# Nanobody variants against a DUF3067 domain-containing protein

The nanobody covered a helix face and a neighbouring strand on its target, a DUF3067 domain-containing protein from Gloeobacterales. This surface mixed charged side chains with aliphatic and aromatic ones. All structures and binding effects described here were computed, and none was measured.

Target sequence: MALTGAQLHDLLQRKWGRSYDLQIFRRGERLYLQVMWRYLGQGSFALSEDQYEARLERISAYLSELGVQQQVVDFLMSTREKPRIGRAVSFALEVE

Starting nanobody sequence: QVQLQESGGGLVQPGGSLRLSCAASGFTLGDYLMSWVRQAPGEGREWVSDILAGDGLPFYADSVKGRFTIARDNVKNTLYLLMDSLKSDDTAVYYCARSDRSDEVIYSLDFKHWGQGTQVTVSS

Numbering is sequential along each chain and follows no antibody scheme. At the start, binder W47, D50 and F59 met the helix around target Y62, while the CDR3 backbone hydrogen-bonded to target I24 and R26 on the strand.

## L57E+Y107W

This pair was predicted to be harmful relative to the start. In CDR2, L57 had grazed target L66, while Y107 in CDR3 had packed against target R55 and made a backbone hydrogen bond to it. The variant had no reliable pose to explain the loss.

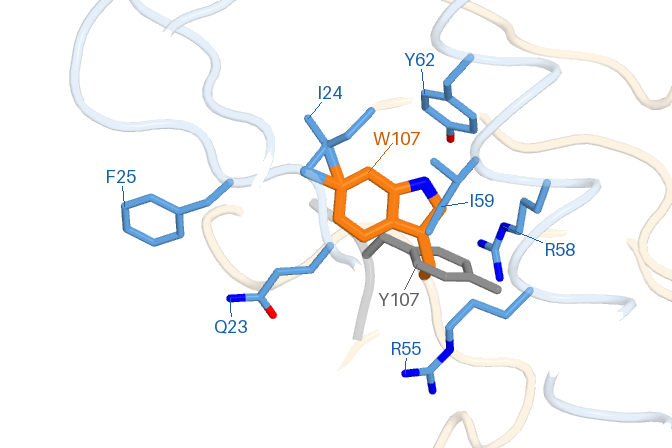
Y107W near target I24, R55 and R58, with the old side chain gray, the new one orange and target residues blue. In every panel, a dashed line is a polar contact in that particular model; only those that persist from model to model count as bonds in the text.

## L52P+Y107W

Pairing the same tryptophan with L52P was also predicted to be harmful. L52 in CDR2 had rested against target Y62, and proline may have distorted that loop, but the new placement was uncertain. Y107W was never tried alone, so its share remained unknown.

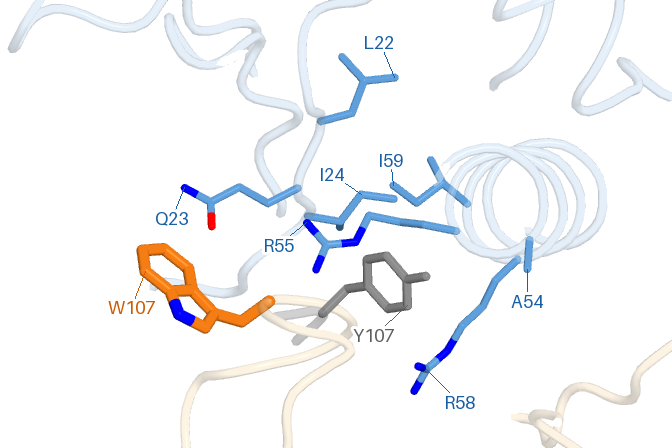
Y107W beside target Q23, I24, R55 and R58.

## V105I+Y107D

These CDR3 edits were predicted to be very helpful and gave the best design so far. V105 had packed against target Q23, whereas I105 only brushed target Q23 and I24. Binder position 107 lost its packing against target R55, and its backbone hydrogen bond moved to target R58. An acid may have suited these arginines better than a bulky ring, although no salt bridge appeared and neither edit was isolated.

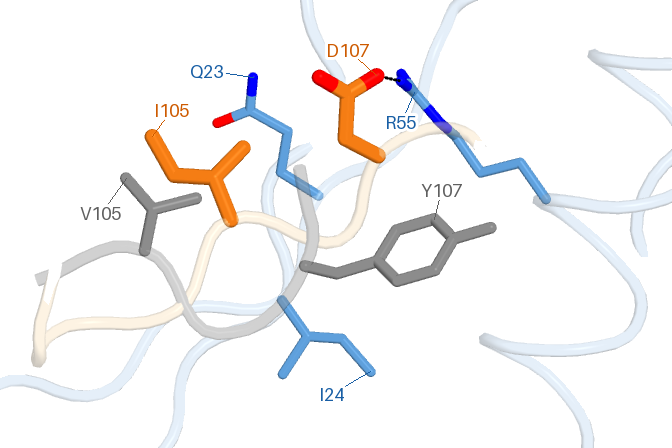
V105I+Y107D near target Q23, I24 and R55, with the old binder laid onto the new pose.

## E104Q+D107R

The prediction for E104Q+D107R was harmful. Binder E104 had lightly touched target F25 and R26, and glutamine kept only the latter contact. Binder R107 skimmed target Q23 and F25, without the backbone bond to target R58. Making CDR3 more positive probably suited this arginine-rich surface poorly.

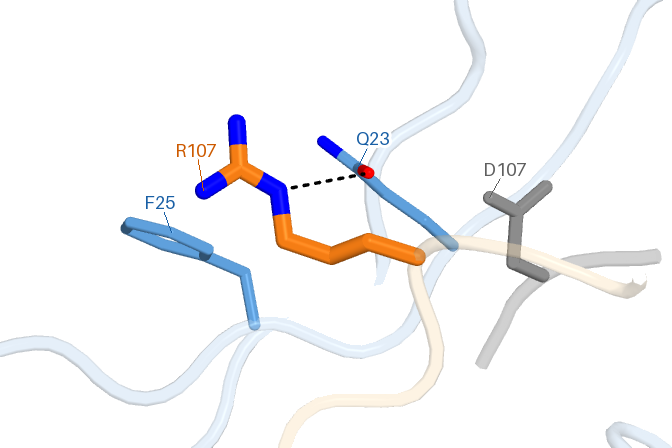
D107R near target Q23 and F25, with the old binder superimposed on the new pose.

## D103Y+F111P

This variant was predicted to be strongly harmful. In CDR3, D103 and F111 had made only glancing contact with target R26 and R58, respectively, and no dependable pose emerged afterwards. Such slight contacts did not explain so large a loss.

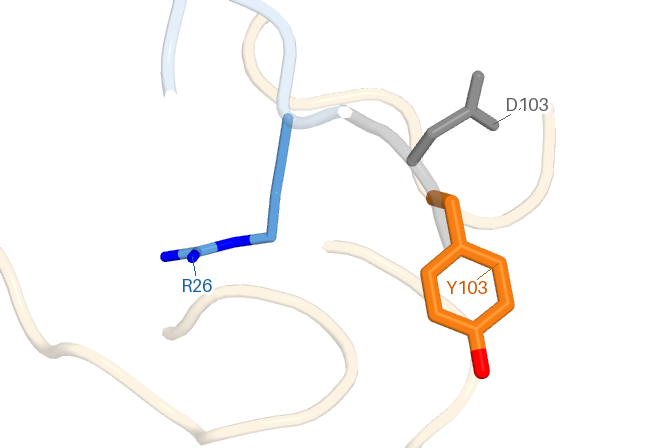
D103Y beside target R26.

## I105Q+I106Y

Replacing both CDR3 isoleucines was predicted to be very harmful. I105 had been marginal, but I106 had packed against target I24 and Y62. A larger, more polar tyrosine may have fitted that hydrophobic spot badly, though the complex could not be modelled with confidence.

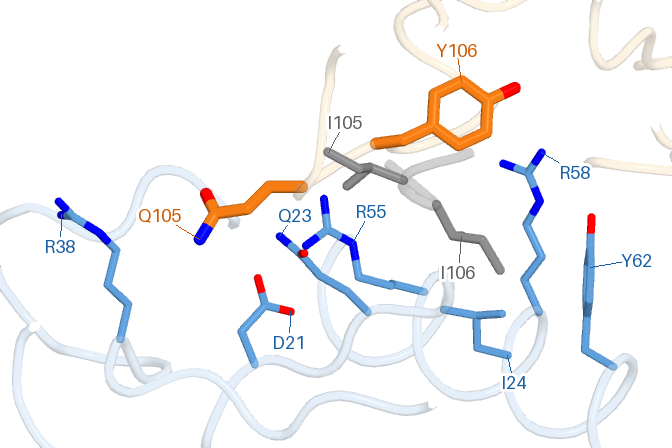
I105Q+I106Y laid onto the earlier pose, near target Q23, I24 and Y62.

## I105F+I106F

Two phenylalanines at the same positions were predicted to be harmful. Binder F105 gained packing against target I24, F25, R26, L31 and Y62. Binder F106, however, only grazed target R58 and Y62, giving up the isoleucine's closer fit. Broader contact at one position apparently did not compensate for the change next door.

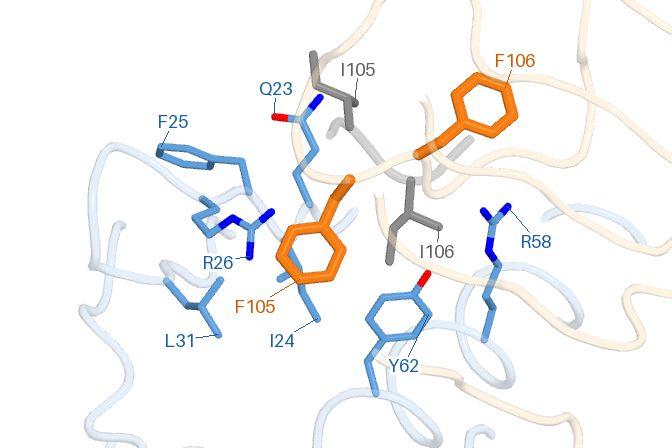
I105F+I106F among target I24, F25, R26, L31 and Y62.

## S108V+L109R

A strongly harmful effect was predicted for these CDR3 edits. S108 and L109 had made only light contacts. V108 now packed against target R55, R58 and I59, while R109 pressed against target R55. Repulsion between the two arginines plausibly outweighed the added packing.

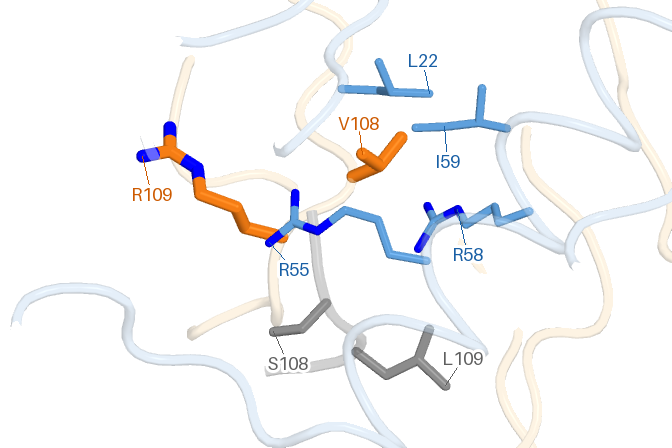
S108V+L109R near target R55, R58 and I59, with the old binder overlaid on the new pose.

## S35E+F111E

Introducing two glutamates was predicted to be very harmful. S35 in CDR1 and F111 in CDR3 had each brushed target R58, and the variant lacked a trustworthy pose. Simply placing acids near an arginine did not appear sufficient, perhaps because partly burying a charge is costly.

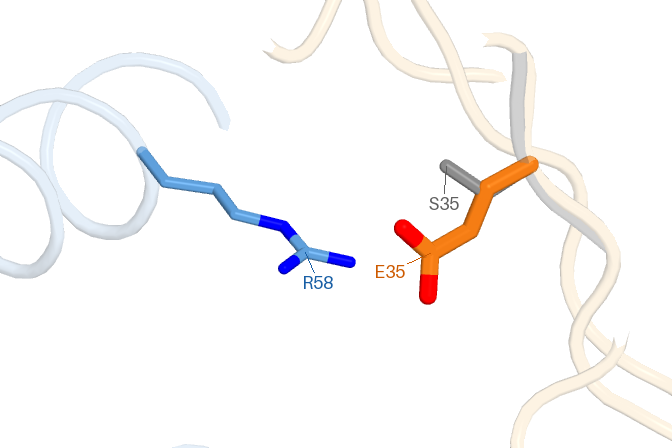
S35E laid onto the earlier pose beside target R58.

## P58T+D107I

This combination was predicted to be helpful, and both edits were carried forward. T58 in CDR2 grazed target E65, as the proline had. Binder I107 replaced the aspartate's backbone bond to target R58 with packing against target I24, R58, I59 and Y62, while binder S108 gained a backbone bond to that arginine. Filling the hydrophobic patch between strand and helix was the likeliest explanation, though P58T could have contributed.

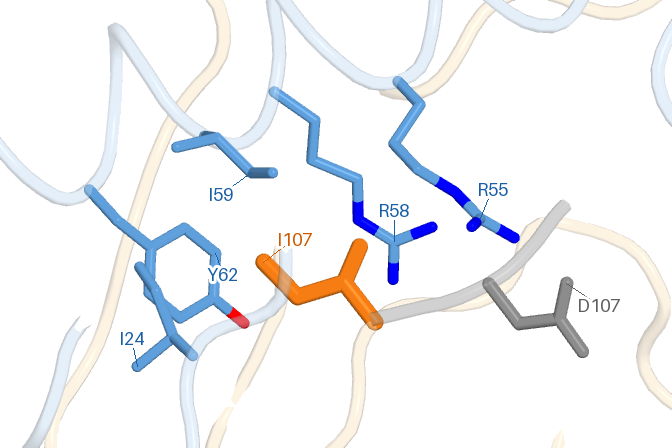
D107I among target I24, R58, I59 and Y62.

## I105V+I106T

These edits were predicted to be harmless but brought no clear gain, and were not kept. In the best design so far, I105 now lay against target R26 and I106 against target Q23. V105 packed against target I24 and R26, while T106 only skimmed target Q23 and I24. Smaller, beta-branched residues seemed tolerable here, possibly because binder I107 occupied the hydrophobic patch.

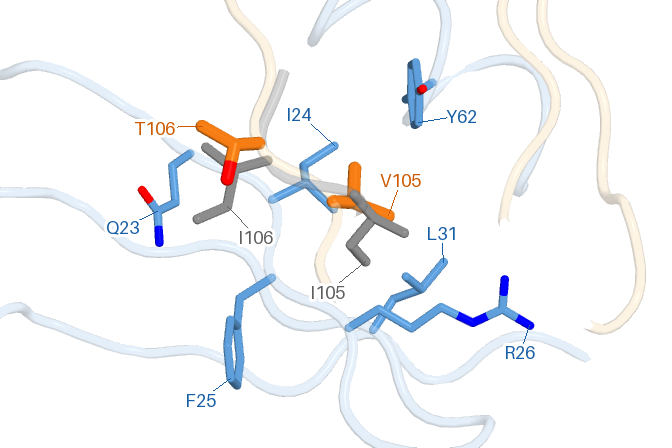
I105V+I106T near target Q23, I24 and R26.

## L109Q+F111D

Making these two CDR3 positions polar was predicted to be helpful, and the variant became the best design so far. Light contact at binder position 109 shifted from target A54 and R58 to target R55. F111 had packed against target R58, whereas D111 had no persistent target contact, and binder S108 lost its backbone bond to that arginine. The contacts did not account for the gain.

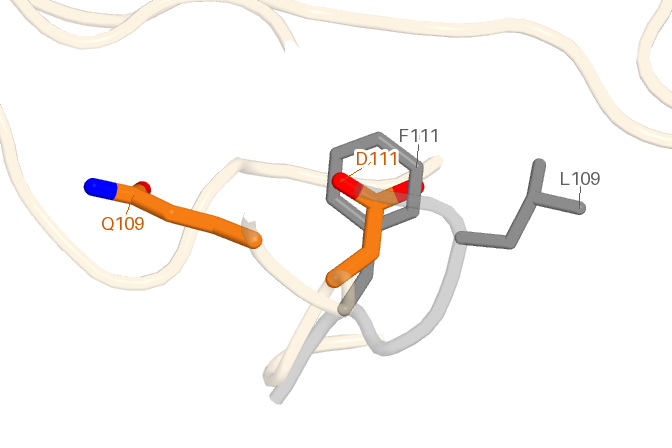
L109Q+F111D with the old binder laid onto the new pose and no target residue close enough to draw.

## D50Q+A53W

This CDR2 pair was predicted to be severely harmful. D50 had formed a salt bridge with target R58 and both hydrogen-bonded to and packed against target Y62. A53 had made a backbone hydrogen bond to target R26. The variant's pose was unreliable, but losing the charge or adding tryptophan's bulk could have disrupted these contacts.

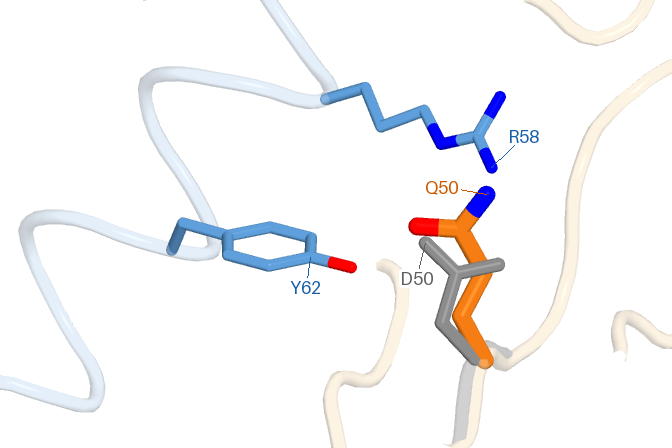
D50Q superimposed on the earlier pose beside target R58 and Y62.

## D55W+Q109D

Together, these edits were predicted to be harmful. In CDR2, D55W exchanged a salt bridge with target R26 for packing against target R26 and E29. Binder position 109 stayed peripheral, brushing target R58 as well as R55. The lost charge pair seemed the more probable cause.

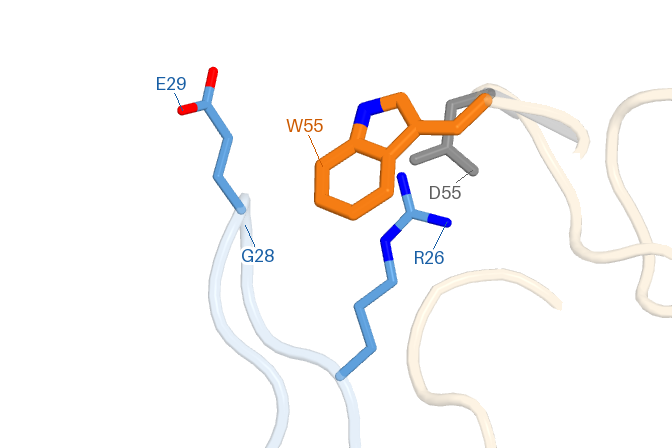
D55W near target R26, G28 and E29.

## D50E+L52Q

The predicted effect of D50E+L52Q was very harmful. Binder D50 had bridged target R58 and Y62, and binder L52 had packed against target R26 and Y62. No convincing pose remained. Glutamate preserved the charge, so its extra length, the polar replacement for leucine, or both may have been responsible.

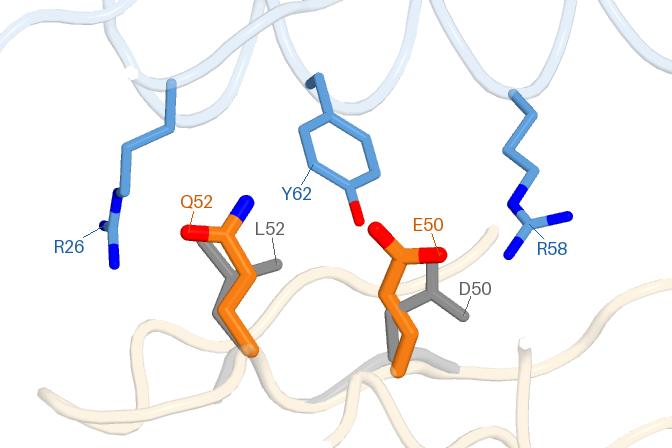
D50E+L52Q laid onto the earlier pose near target R26, R58 and Y62.

## D50S+F59M

This variant, too, was predicted to be strongly harmful, and its placement was uncertain. Serine could not supply the salt bridge to target R58, and methionine lacked the ring that binder F59 had laid across target Y62, E65 and L66. Every replacement of binder D50 fared badly, although each came with a second edit.

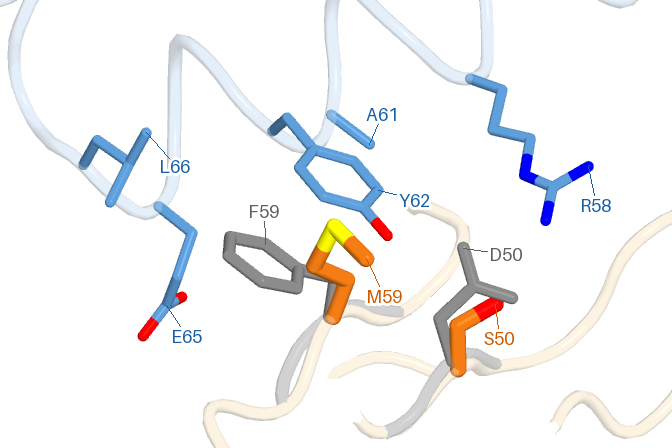
D50S+F59M overlaid on the earlier pose near target R58, Y62, E65 and L66.

## L57V+S108N

These edits were predicted to be harmful. Shortening L57 in CDR2 removed a faint contact with target R26. In CDR3, S108 had grazed target Q23 and R55, while N108 grazed target R55 and R58. These small shifts offered no clear explanation.

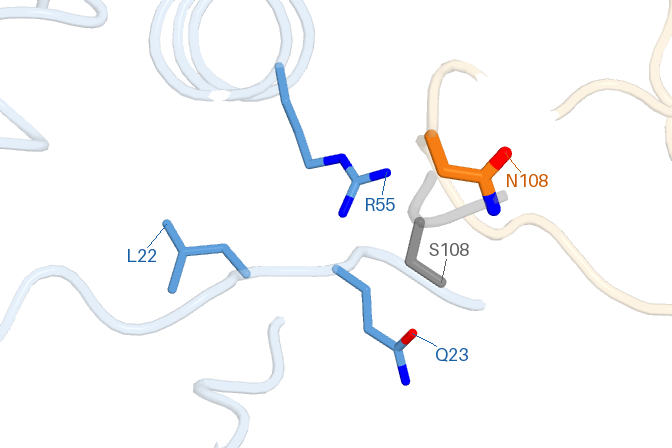
S108N near target L22, Q23 and R55.

## P58T+V105I+Y107I+L109Q+F111D

The best design overall carried these edits relative to the start. Its predicted binding was far better, and its interface was modelled with confidence.

Final nanobody sequence: QVQLQESGGGLVQPGGSLRLSCAASGFTLGDYLMSWVRQAPGEGREWVSDILAGDGLTFYADSVKGRFTIARDNVKNTLYLLMDSLKSDDTAVYYCARSDRSDEIIISQDDKHWGQGTQVTVSS

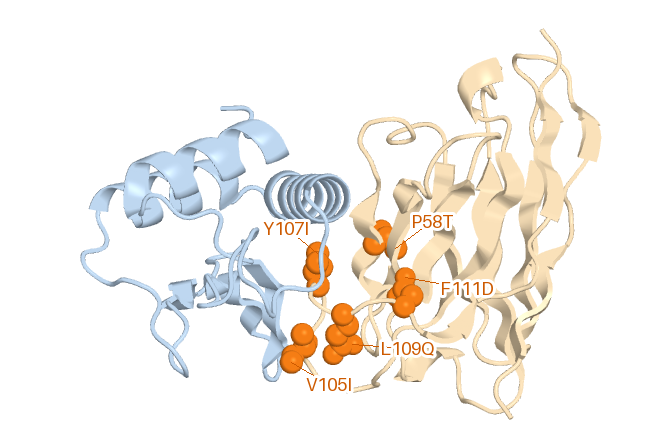
The final complex, with the target pale blue, the binder pale orange and side chains that differ from the start as orange spheres.

## What the predictions favored

On the helix, the predictions favored a short acid at binder position 50, engaging target R58 and Y62. Hydrophobic binder residues W47, L52 and F59 surrounded that tyrosine. Further salt bridges joined binder D55 to target R26 and binder K65 to target E65.

Along the strand, they favored backbone pairing of binder E104 with target R26, and of binder I106 and I107 with target I24. Beta-branched side chains suited binder positions 105 to 107, with I107 reaching target I59 and Y62. Polar residues at binder positions 109 and 111 were favored as the Q109 and D111 pair, despite little direct contact.

The changes to avoid, all inferred from paired edits, were aromatic residues at binder positions 106 and 107, added arginines in CDR3, and replacement of the CDR2 acids or the hydrophobic residues beside them.